What stands out on this surface? A tyrosine, sitting just after two serines and a glycine, offers both an aromatic ring and a polar hydroxyl. It belongs to a DUF333 domain-containing protein from Myxococcota, the target here, and the binder is a nanobody. The models and rankings below are all computed; nothing has been measured in a laboratory.

The target's sequence is MIRWNTLSVAVLIVAGSLLACKKSPKGGEARPAVGSCDMRSGAASGGSSICIDFHKEPNAKVREICSPSSGYILSTTPCNRAGSLGGCASENLTNWYYPSTRHSKPDDVEKECGSGKDLVRP

The starting nanobody's sequence is QVQLQESGGGLVQAGGSLRVSCAASGRTSSIFELAWFRQAPGKEREFLAAMFANGRTDYGDSVRGRFTISRDYAKNSVDLQLDGLRPEDTAVYYCAAQGFDDDFDDLGTADYWGQGTQVTVSS

Folding the sequences together gives this model.
Amino acid sequence: MIRWNTLSVAVLIVAGSLLACKKSPKGGEARPAVGSCDMRSGAASGGSSICIDFHKEPNAKVREICSPSSGYILSTTPCNRAGSLGGCASENLTNWYYPSTRHSKPDDVEKECGSGKDLVRP
Amino acid sequence: QVQLQESGGGLVQAGGSLRVSCAASGRTSSIFELAWFRQAPGKEREFLAAMFANGRTDYGDSVRGRFTISRDYAKNSVDLQLDGLRPEDTAVYYCAAQGFDDDFDDLGTADYWGQGTQVTVSS
Repeated sequence: MIRWNTLSVAVLIVAGSLLACKKSPKGGEARPAVGSCDMRSGAASGGSSICIDFHKEPNAKVREICSPSSGYILSTTPCNRAGSLGGCASENLTNWYYPSTRHSKPDDVEKECGSGKDLVRP
Repeated sequence: QVQLQESGGGLVQAGGSLRVSCAASGRTSSIFELAWFRQAPGKEREFLAAMFANGRTDYGDSVRGRFTISRDYAKNSVDLQLDGLRPEDTAVYYCAAQGFDDDFDDLGTADYWGQGTQVTVSS
């Protein structure tokens, strides 16, 4: 490589390897959702900031719980994932986590999912 | 799929304090509400307090200002602090949770109950 007459460039071979060690994004692709419950507008200090994607049609009870009287927003569209730290997916739901006192970085969401849920990228 | 275990009950003098705890295990990320109830012999079950997944809380009128619900992230539990206890607070205290579930073709909910913990307040 010529134009690099910047020497000491033995470091570049190592640097290339170090660049190849760049951490891959953790988690899988988000699943399609048939609706959502956004619980963020009612979040209290010290609680989680959460929006829930539904992977199955919600029944009447779920619709009652996810209502403006509870301070939640029911939608026929997925959660807005802008600013999400990540999600924990199960067969029927994906919990999307947003910055809060409990979750400040993506690793906190990975811990939240544990071994029982699939980590998904926003 | 969710198991609830209460602890911290016991005997306490009137005017005293007690903390009861509810530990949840299993598919706990599906829980959207965890609540405390109590039932004294011959009486109907009474709602005391609830903690929602987003941290919002709610209280029954009879205990507002005396009981405090809180989350202990270190123990992964939802606790109820019982202050200013009176003999009429004597009861079995139950933890309950409501979570999303798919028992049908639709997304629904399921209720889970603990076994209860006895609180006895002596005069």

Where does the nanobody sit at the outset? Residues are counted straight along each chain as shown. The tyrosine is the target's Y72, and the binder's N54, in CDR2, rests against it. From CDR3, F100 and L107 cover a greasy patch that includes the target's I52, F54, V62 and L93, while D102 lies against N92. In CDR1, F32 meets the target's I65.

Start with S30N/D58K/F104G. In the binder, S30 (CDR1) and D58 (CDR2) have no lasting contact with the target, and F104 (CDR3) only grazes K56. Does this candidate gain or lose predicted affinity for the target?

It gains, plainly. N30 now hydrogen-bonds to the target's K117, and G104 makes a backbone hydrogen bond to K56. K58 still touches nothing lasting, and L107 lets go of L93. The new polar contacts may help, but the three substitutions can't be separated. All three enter the parent sequence.

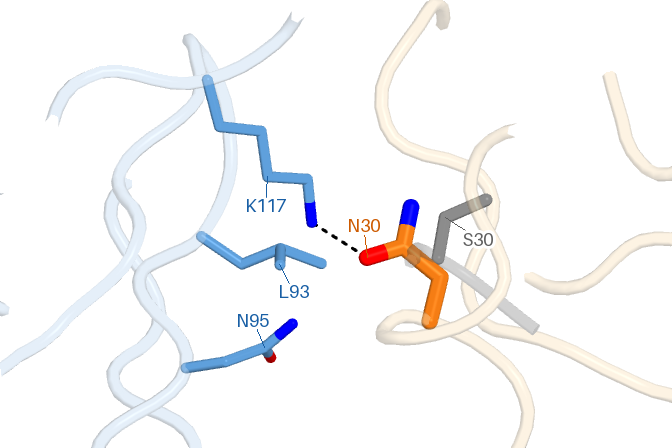
S30N beside the target's L93, N95 and K117, with the old side chain gray, the new one orange and the target's residues blue. Each close-up shows one of several predicted models, with close polar atoms joined by dashes; the text counts only contacts that most of the models share.

Next, A53F in CDR2. A53 rests against the target's M39 and shares a backbone-to-backbone hydrogen bond with S48. Is predicted binding preserved with the larger side chain?

Yes, about the same. F53 reaches M39, I50 and I52, but the bond to S48 is gone, and S29 loses its hydrogen bond to K117. The extra greasy contact may simply be offset by those losses. The parent sequence stays as it was.

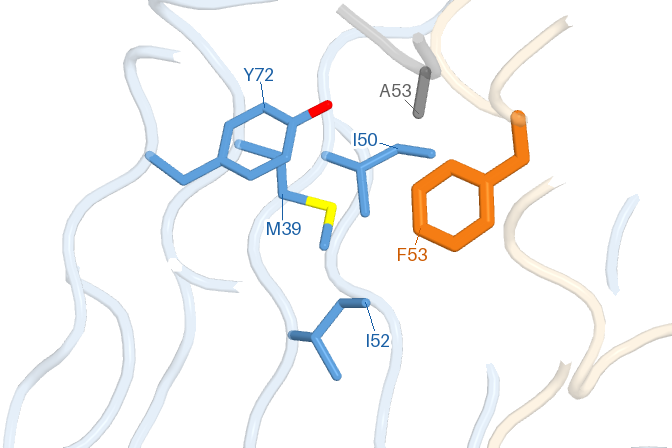
A53F beside the target's M39, I50, I52 and Y72.

Now D102N/G104H/L107Y, all in CDR3. D102 hydrogen-bonds to the target's S90, makes a backbone hydrogen bond to N92, and lies against N92 and L93. G104 has its backbone bond to K56. L107 covers F54 and V62 and pairs backbone to backbone with E57 and N59. Is this candidate expected to bind worse than the parent sequence?

Yes, it is predicted to be worse. Y107 touches more residues, adding P58, N92 and L93, but keeps only a backbone bond to N59. N102 still bonds to N92 but loses S90, and H104 merely grazes N92. The lost hydrogen bonds may outweigh the added surface, though no single substitution can be blamed. None is kept.

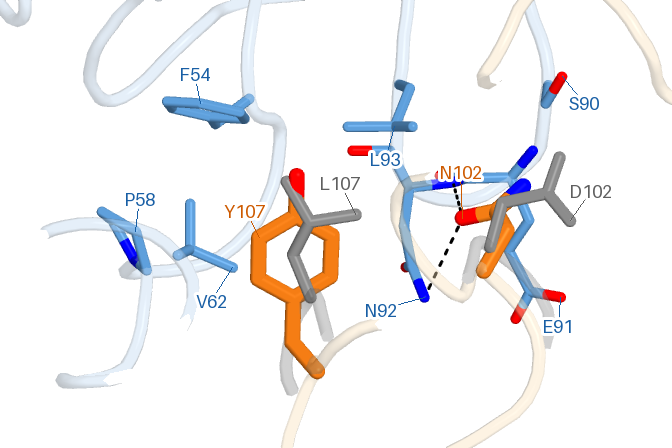
L107Y and D102N among the target's F54, P58, V62, S90, E91, N92 and L93.

Consider D103N/L107Y/G108N, again in CDR3. D103 only grazes N92, G108 only grazes N59 and V62, and L107 holds the greasy patch and backbone pairing just described. Is this combination likely to hurt the interaction with the target?

Yes, the prediction is much weaker binding. The whole pose shifts. Y107 gathers many contacts, including side-chain hydrogen bonds to the backbone of H55, K56 and N92, while N103 and N108 hold nothing lasting. D102 leaves N92 for a salt bridge with K117, and D105 ends up near E91. Two negative charges that close should repel, which may be part of the cost. The parent sequence is unchanged.

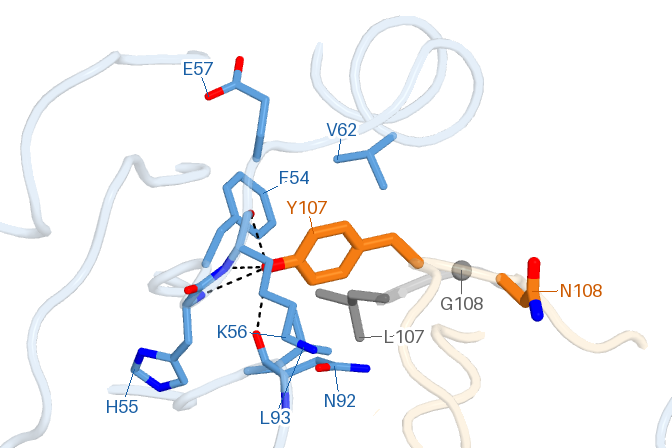
L107Y and G108N near the target's F54, H55, K56, E57, V62, N92 and L93, with the old binder laid onto the new pose.

F100L comes alone. F100, in CDR3, rests against the target's I52, V62 and L93. Does the candidate gain or lose predicted affinity?

It gains, plainly. L100 touches the same three residues, so leucine appears to suit this greasy pocket at a smaller size. Elsewhere, F32 picks up C37 and M39 and S29 meets Y97, while S29 and N30 both lose their bonds to K117. The parent sequence now carries L100.

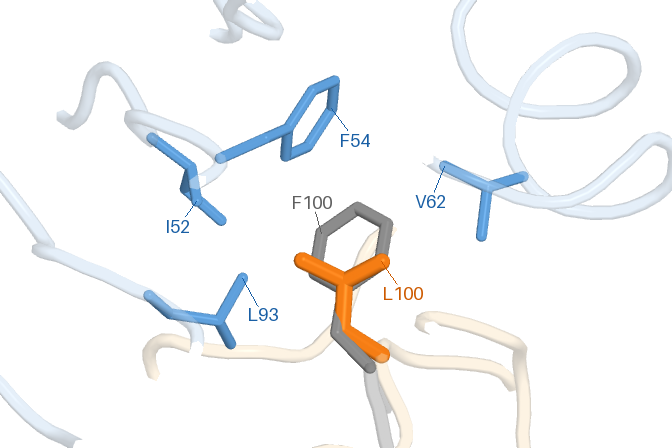
F100L beside the target's I52, F54, V62 and L93.

Then F32L/N54S/D103K. F32 touches the target's C37, M39, I65, C66 and Y72, with a backbone hydrogen bond to Y72. The side chain of N54 bonds to the backbone of S70 and G71 and lies against S41 and Y72. D103 has no lasting contact. Is predicted binding preserved?

Preserved and greatly improved. L32 keeps I65, Y72 and the backbone bond. S54 still bonds to the backbone of S70 and sits against G71 and Y72, and K103 gains a backbone bond to N92. Serine may suit its spot by being small yet polar, but the credit belongs to the trio. All three are carried forward.

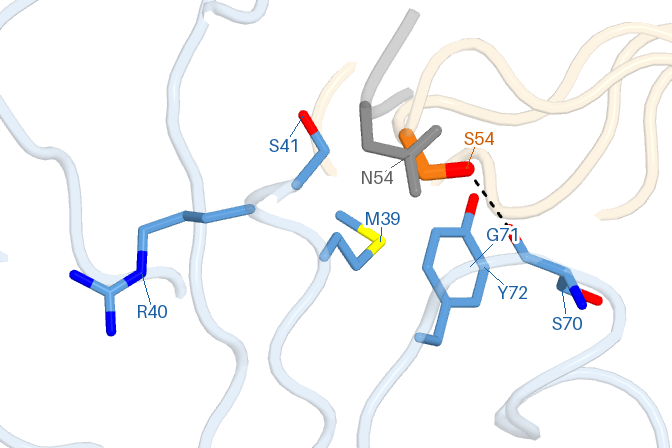
N54S beside the target's M39, R40, S41, S70, G71 and Y72.

F52L changes one CDR2 residue. F52 rests against the target's S70 and Y72. Is the candidate expected to bind worse than the parent sequence?

Yes, far worse by prediction. Oddly, L52 touches the same two residues. S29 swaps its contacts with Y97 and E112 for a bond to K117, and Y73 gains R102. These contacts don't explain so large a drop; losing an aromatic ring beside Y72 is one possible reason. F52 stays.

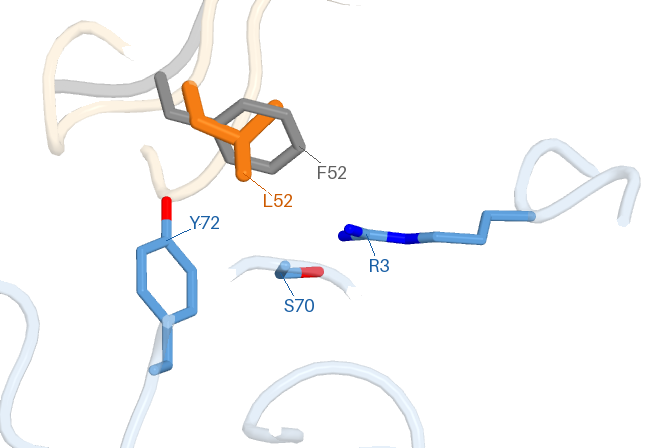
F52L beside the target's R3, S70 and Y72, with the old binder laid onto the new pose.

D101P/D106E follows in CDR3. D101 only grazes the target's N92, while D106 makes a backbone hydrogen bond to it. Is the pair likely to hurt the interaction?

No, it is predicted to help, plainly. P101 takes up a backbone bond to N92 as E106 falls back to grazing it. Between them, D102 now bonds to S90 through both side chain and backbone, and pairs with the backbone of E91. That richer bonding may account for the gain, though the two substitutions aren't isolated. Both join the parent sequence.

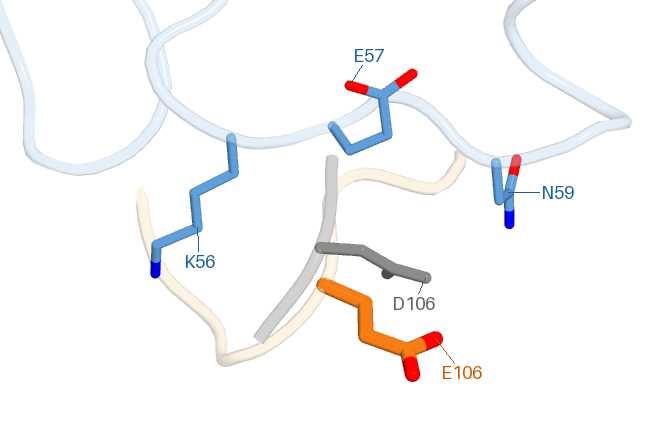
D106E beside the target's K56, E57 and N59.

S54F/G104A is next. The side chain of S54 bonds to the backbone of the target's S70 and rests against G71 and Y72; G104 makes a backbone bond to K56. Does this candidate gain or lose predicted affinity?

It loses a great deal. The model finds no reliable placement, so there are no new contacts to read. Phenylalanine is bulky and can't replace serine's side-chain hydrogen bond, a likely problem, but G104A may contribute. Neither is kept.

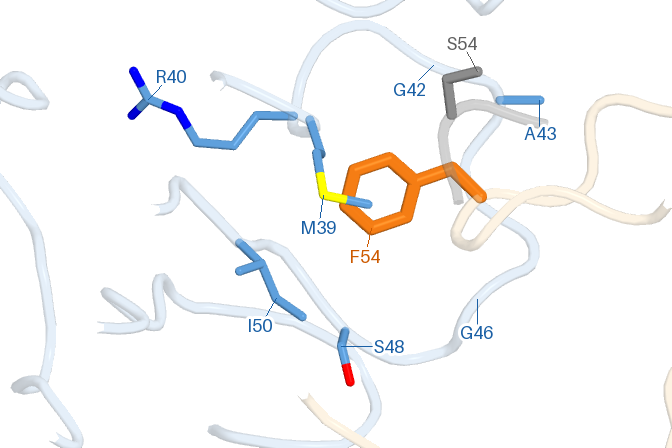
S54F near the target's M39, R40, G42, A43, G46, S48 and I50.

Take L32I/P101A/L107H. L32 touches the target's I65 and makes a backbone bond to Y72, P101 makes a backbone bond to N92, and L107 covers F54, K56, P58 and N92 while pairing with the backbone of N59. Is predicted binding preserved?

No, it is greatly reduced. Yet I32 and A101 keep their backbone bonds, and H107 still pairs with N59 and touches F54, K56, P58, V62 and L93. R27 loses K117 and S29 loses E112. The local contacts don't explain the size of the fall; histidine's polarity on a greasy patch may play a part. The parent sequence stands.

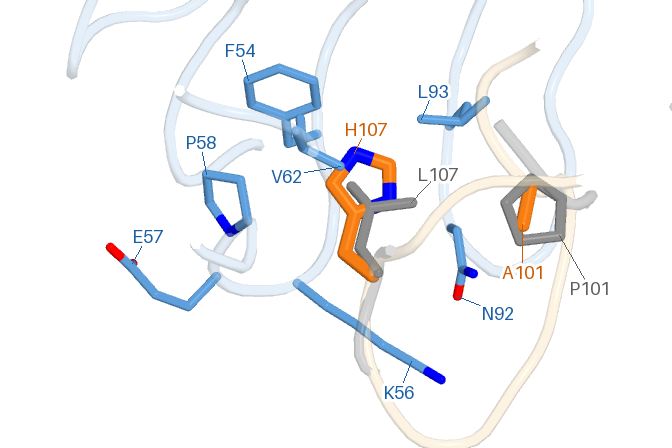
L107H and P101A among the target's F54, K56, E57, P58, V62, N92 and L93.

S54I/D102T touches both CDR2 and CDR3. S54 has the S70 bond described above. D102 bonds to S90, pairs with the backbone of E91 and N92, and forms a salt bridge with the target's K117. Is this candidate expected to bind worse than the parent sequence?

Yes, far worse by prediction, with no dependable pose. Isoleucine can't make serine's side-chain hydrogen bond, and threonine has no charge to offer K117. Either loss could matter, and the pair can't be untangled. Both are dropped.

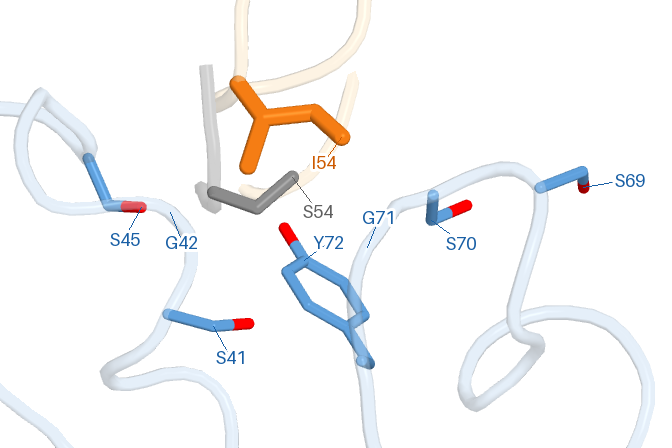
S54I beside the target's S41, G42, S45, S69, S70, G71 and Y72.

With E33T/R56L/G104N, E33 (CDR1) only grazes the target's I65, and G104 has its backbone bond to K56. In CDR2, the side chain of R56 bonds to the backbone of S69 and lies against S69 and S70. Is this likely to hurt the interaction?

Yes, the predicted harm is large. L56 rests against S70 and G71 but can't make a side-chain hydrogen bond. T33 still only grazes I65. N104 keeps the bond to K56 and adds one to N92, while K103 loses its own to N92. The missing arginine bond is a plausible cost, not an isolated one. Nothing is carried forward.

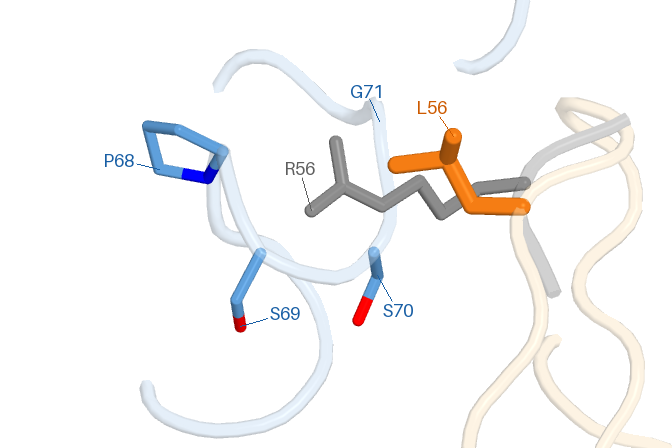
R56L beside the target's P68, S69, S70 and G71.

K58Q/Q98E/D102L comes next. K58 only grazes the target's S69, Q98 rests against I65, and D102 has its bonds to S90, E91 and N92 and its salt bridge with K117. Does the candidate gain or lose predicted affinity?

It loses heavily, and the nanobody takes up a different pose. L102 lands on I52, E98 merely grazes I65, and Q58 touches nothing lasting. Leucine can't replace aspartate's charge, which may weigh most, but three substitutions moved together. The parent sequence holds.

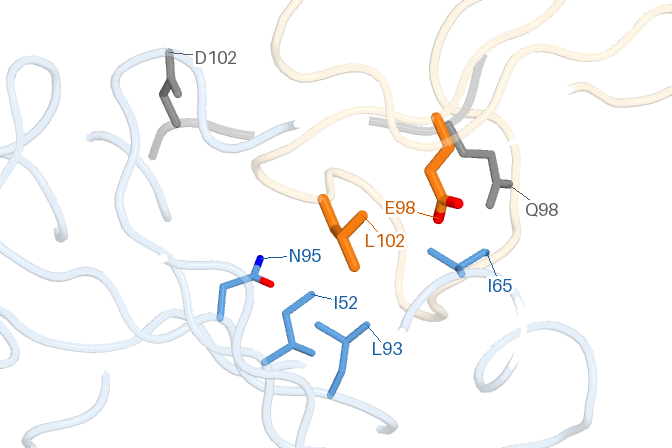
D102L and Q98E near the target's I52, I65, L93 and N95, with the old binder laid onto the new pose.

P101S/D105P/G108S stays within CDR3. P101 makes its backbone bond to the target's N92, D105 grazes K56, and G108 grazes N59 and V62. Is predicted binding preserved?

Yes, essentially. All three new residues keep the contacts of the old ones. L107 gains V62 and a backbone pairing with E57, and E106 regains a backbone bond to N92, while R56 loses its bond to S69. Small changes where contact is light or made by the backbone seem tolerable here. With no gain, the parent sequence remains.

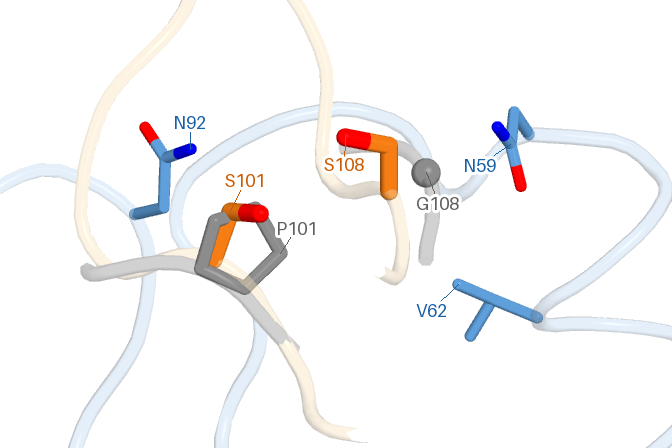
P101S and G108S beside the target's N59, V62 and N92.

L32P/Q98G/L107G trims three side chains. L32 and Q98 both rest against the target's I65, L32 also has its backbone bond to Y72, and L107 covers F54, K56, P58 and N92 while pairing with N59. Is the candidate expected to bind worse than the parent sequence?

Yes, far worse by prediction, and no trustworthy pose emerges. Glycine has no side chain to cover the greasy patch, so losing leucine at 107 is a likely contributor, alongside the other two. None is adopted.

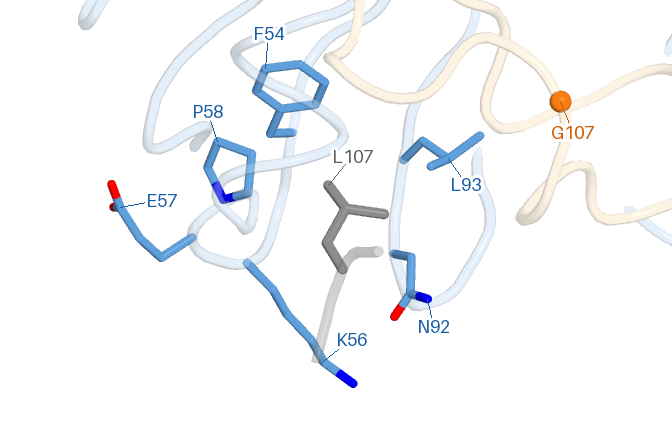
L107G near the target's F54, K56, E57, P58, N92 and L93, with the new candidate laid onto the earlier design's pose.

In R56A/G104M/T109F, R56 bonds to the backbone of the target's S69, G104 makes its backbone bond to K56, and T109, late in CDR3, rests against K61. Is this likely to hurt the interaction?

Yes, severely, according to the prediction, and again no pose can be relied on. Alanine can't make arginine's side-chain bond, and methionine and phenylalanine both add bulk. Which of these matters most is unknown. The parent sequence is untouched.

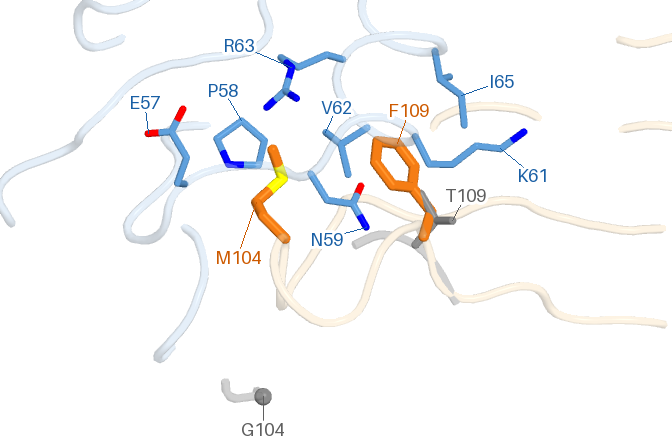
G104M and T109F near the target's E57, P58, N59, K61, V62, R63 and I65, with the new candidate laid onto the earlier design's pose.

F52S returns to CDR2 alone, where F52 rests against the target's S70 and Y72. Does it gain or lose predicted affinity?

It loses, plainly. S52 still touches both residues and even adds a side-chain bond to the backbone of S70. Elsewhere, R27 loses C113, S29 trades E112 for N95, and A53 loses M39. As with leucine here, the missing aromatic ring is a reasonable suspect. F52 stays.

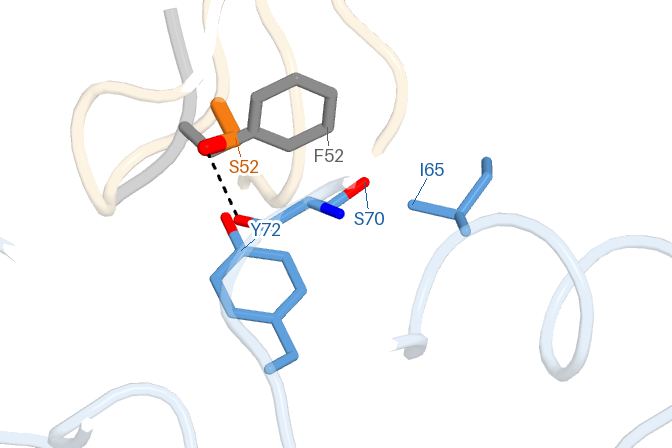
F52S beside the target's I65, S70 and Y72.

Which sequence ranks highest, then? The one carrying S30N, D58K, F104G, F100L, F32L, N54S, D103K, D101P and D106E, predicted to bind far better than the starting nanobody: QVQLQESGGGLVQAGGSLRVSCAASGRTSNILELAWFRQAPGKEREFLAAMFASGRTKYGDSVRGRFTISRDYAKNSVDLQLDGLRPEDTAVYYCAAQGLPDKGDELGTADYWGQGTQVTVSS

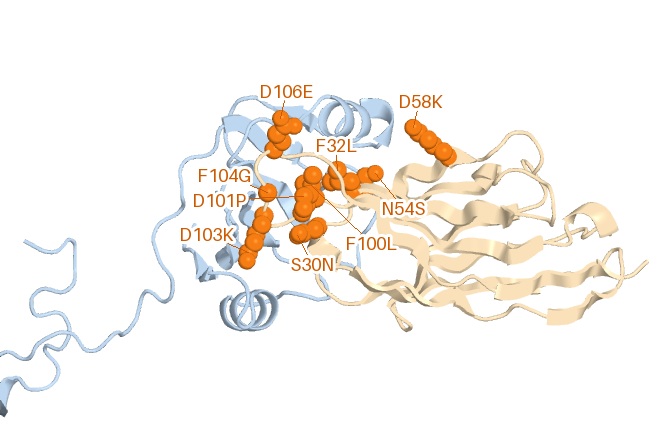
The whole final complex, target pale blue and binder pale orange, with the side chains that differ from the start as orange spheres.

What does this target seem to want from a binder? Around Y72, the predictions favor an aromatic residue at 52, the clearest lesson, since leucine and serine each fail there alone. They also favor a small polar serine at 54 and an arginine at 56 reaching the backbone of S69, though those positions were only tested in combinations.

On the greasy patch of I52, F54, V62 and L93, leucine at 100 is favored over phenylalanine by a direct comparison. Leucine at 107 also looks best: tyrosine, histidine and glycine all appear in weaker candidates, always with other changes. Leucine at 32 suits the I65 side, with the same caution.

Near S90, N92 and K117, an aspartate at 102 is favored, since asparagine, threonine and leucine all come with losses. Glycine at 104 is the safer choice for the backbone bond to K56. Positions 53, 101, 105 and 108 look more forgiving, but not of every change: A53F, P101S, D105P and G108S are tolerated, while P101A and G108N occur in much weaker combinations.

What is best avoided? Giving up the ring at 52, placing bulky greasy side chains at 54, and removing the charge at 102. More contacts alone are no guarantee either, as tyrosine at 107 shows.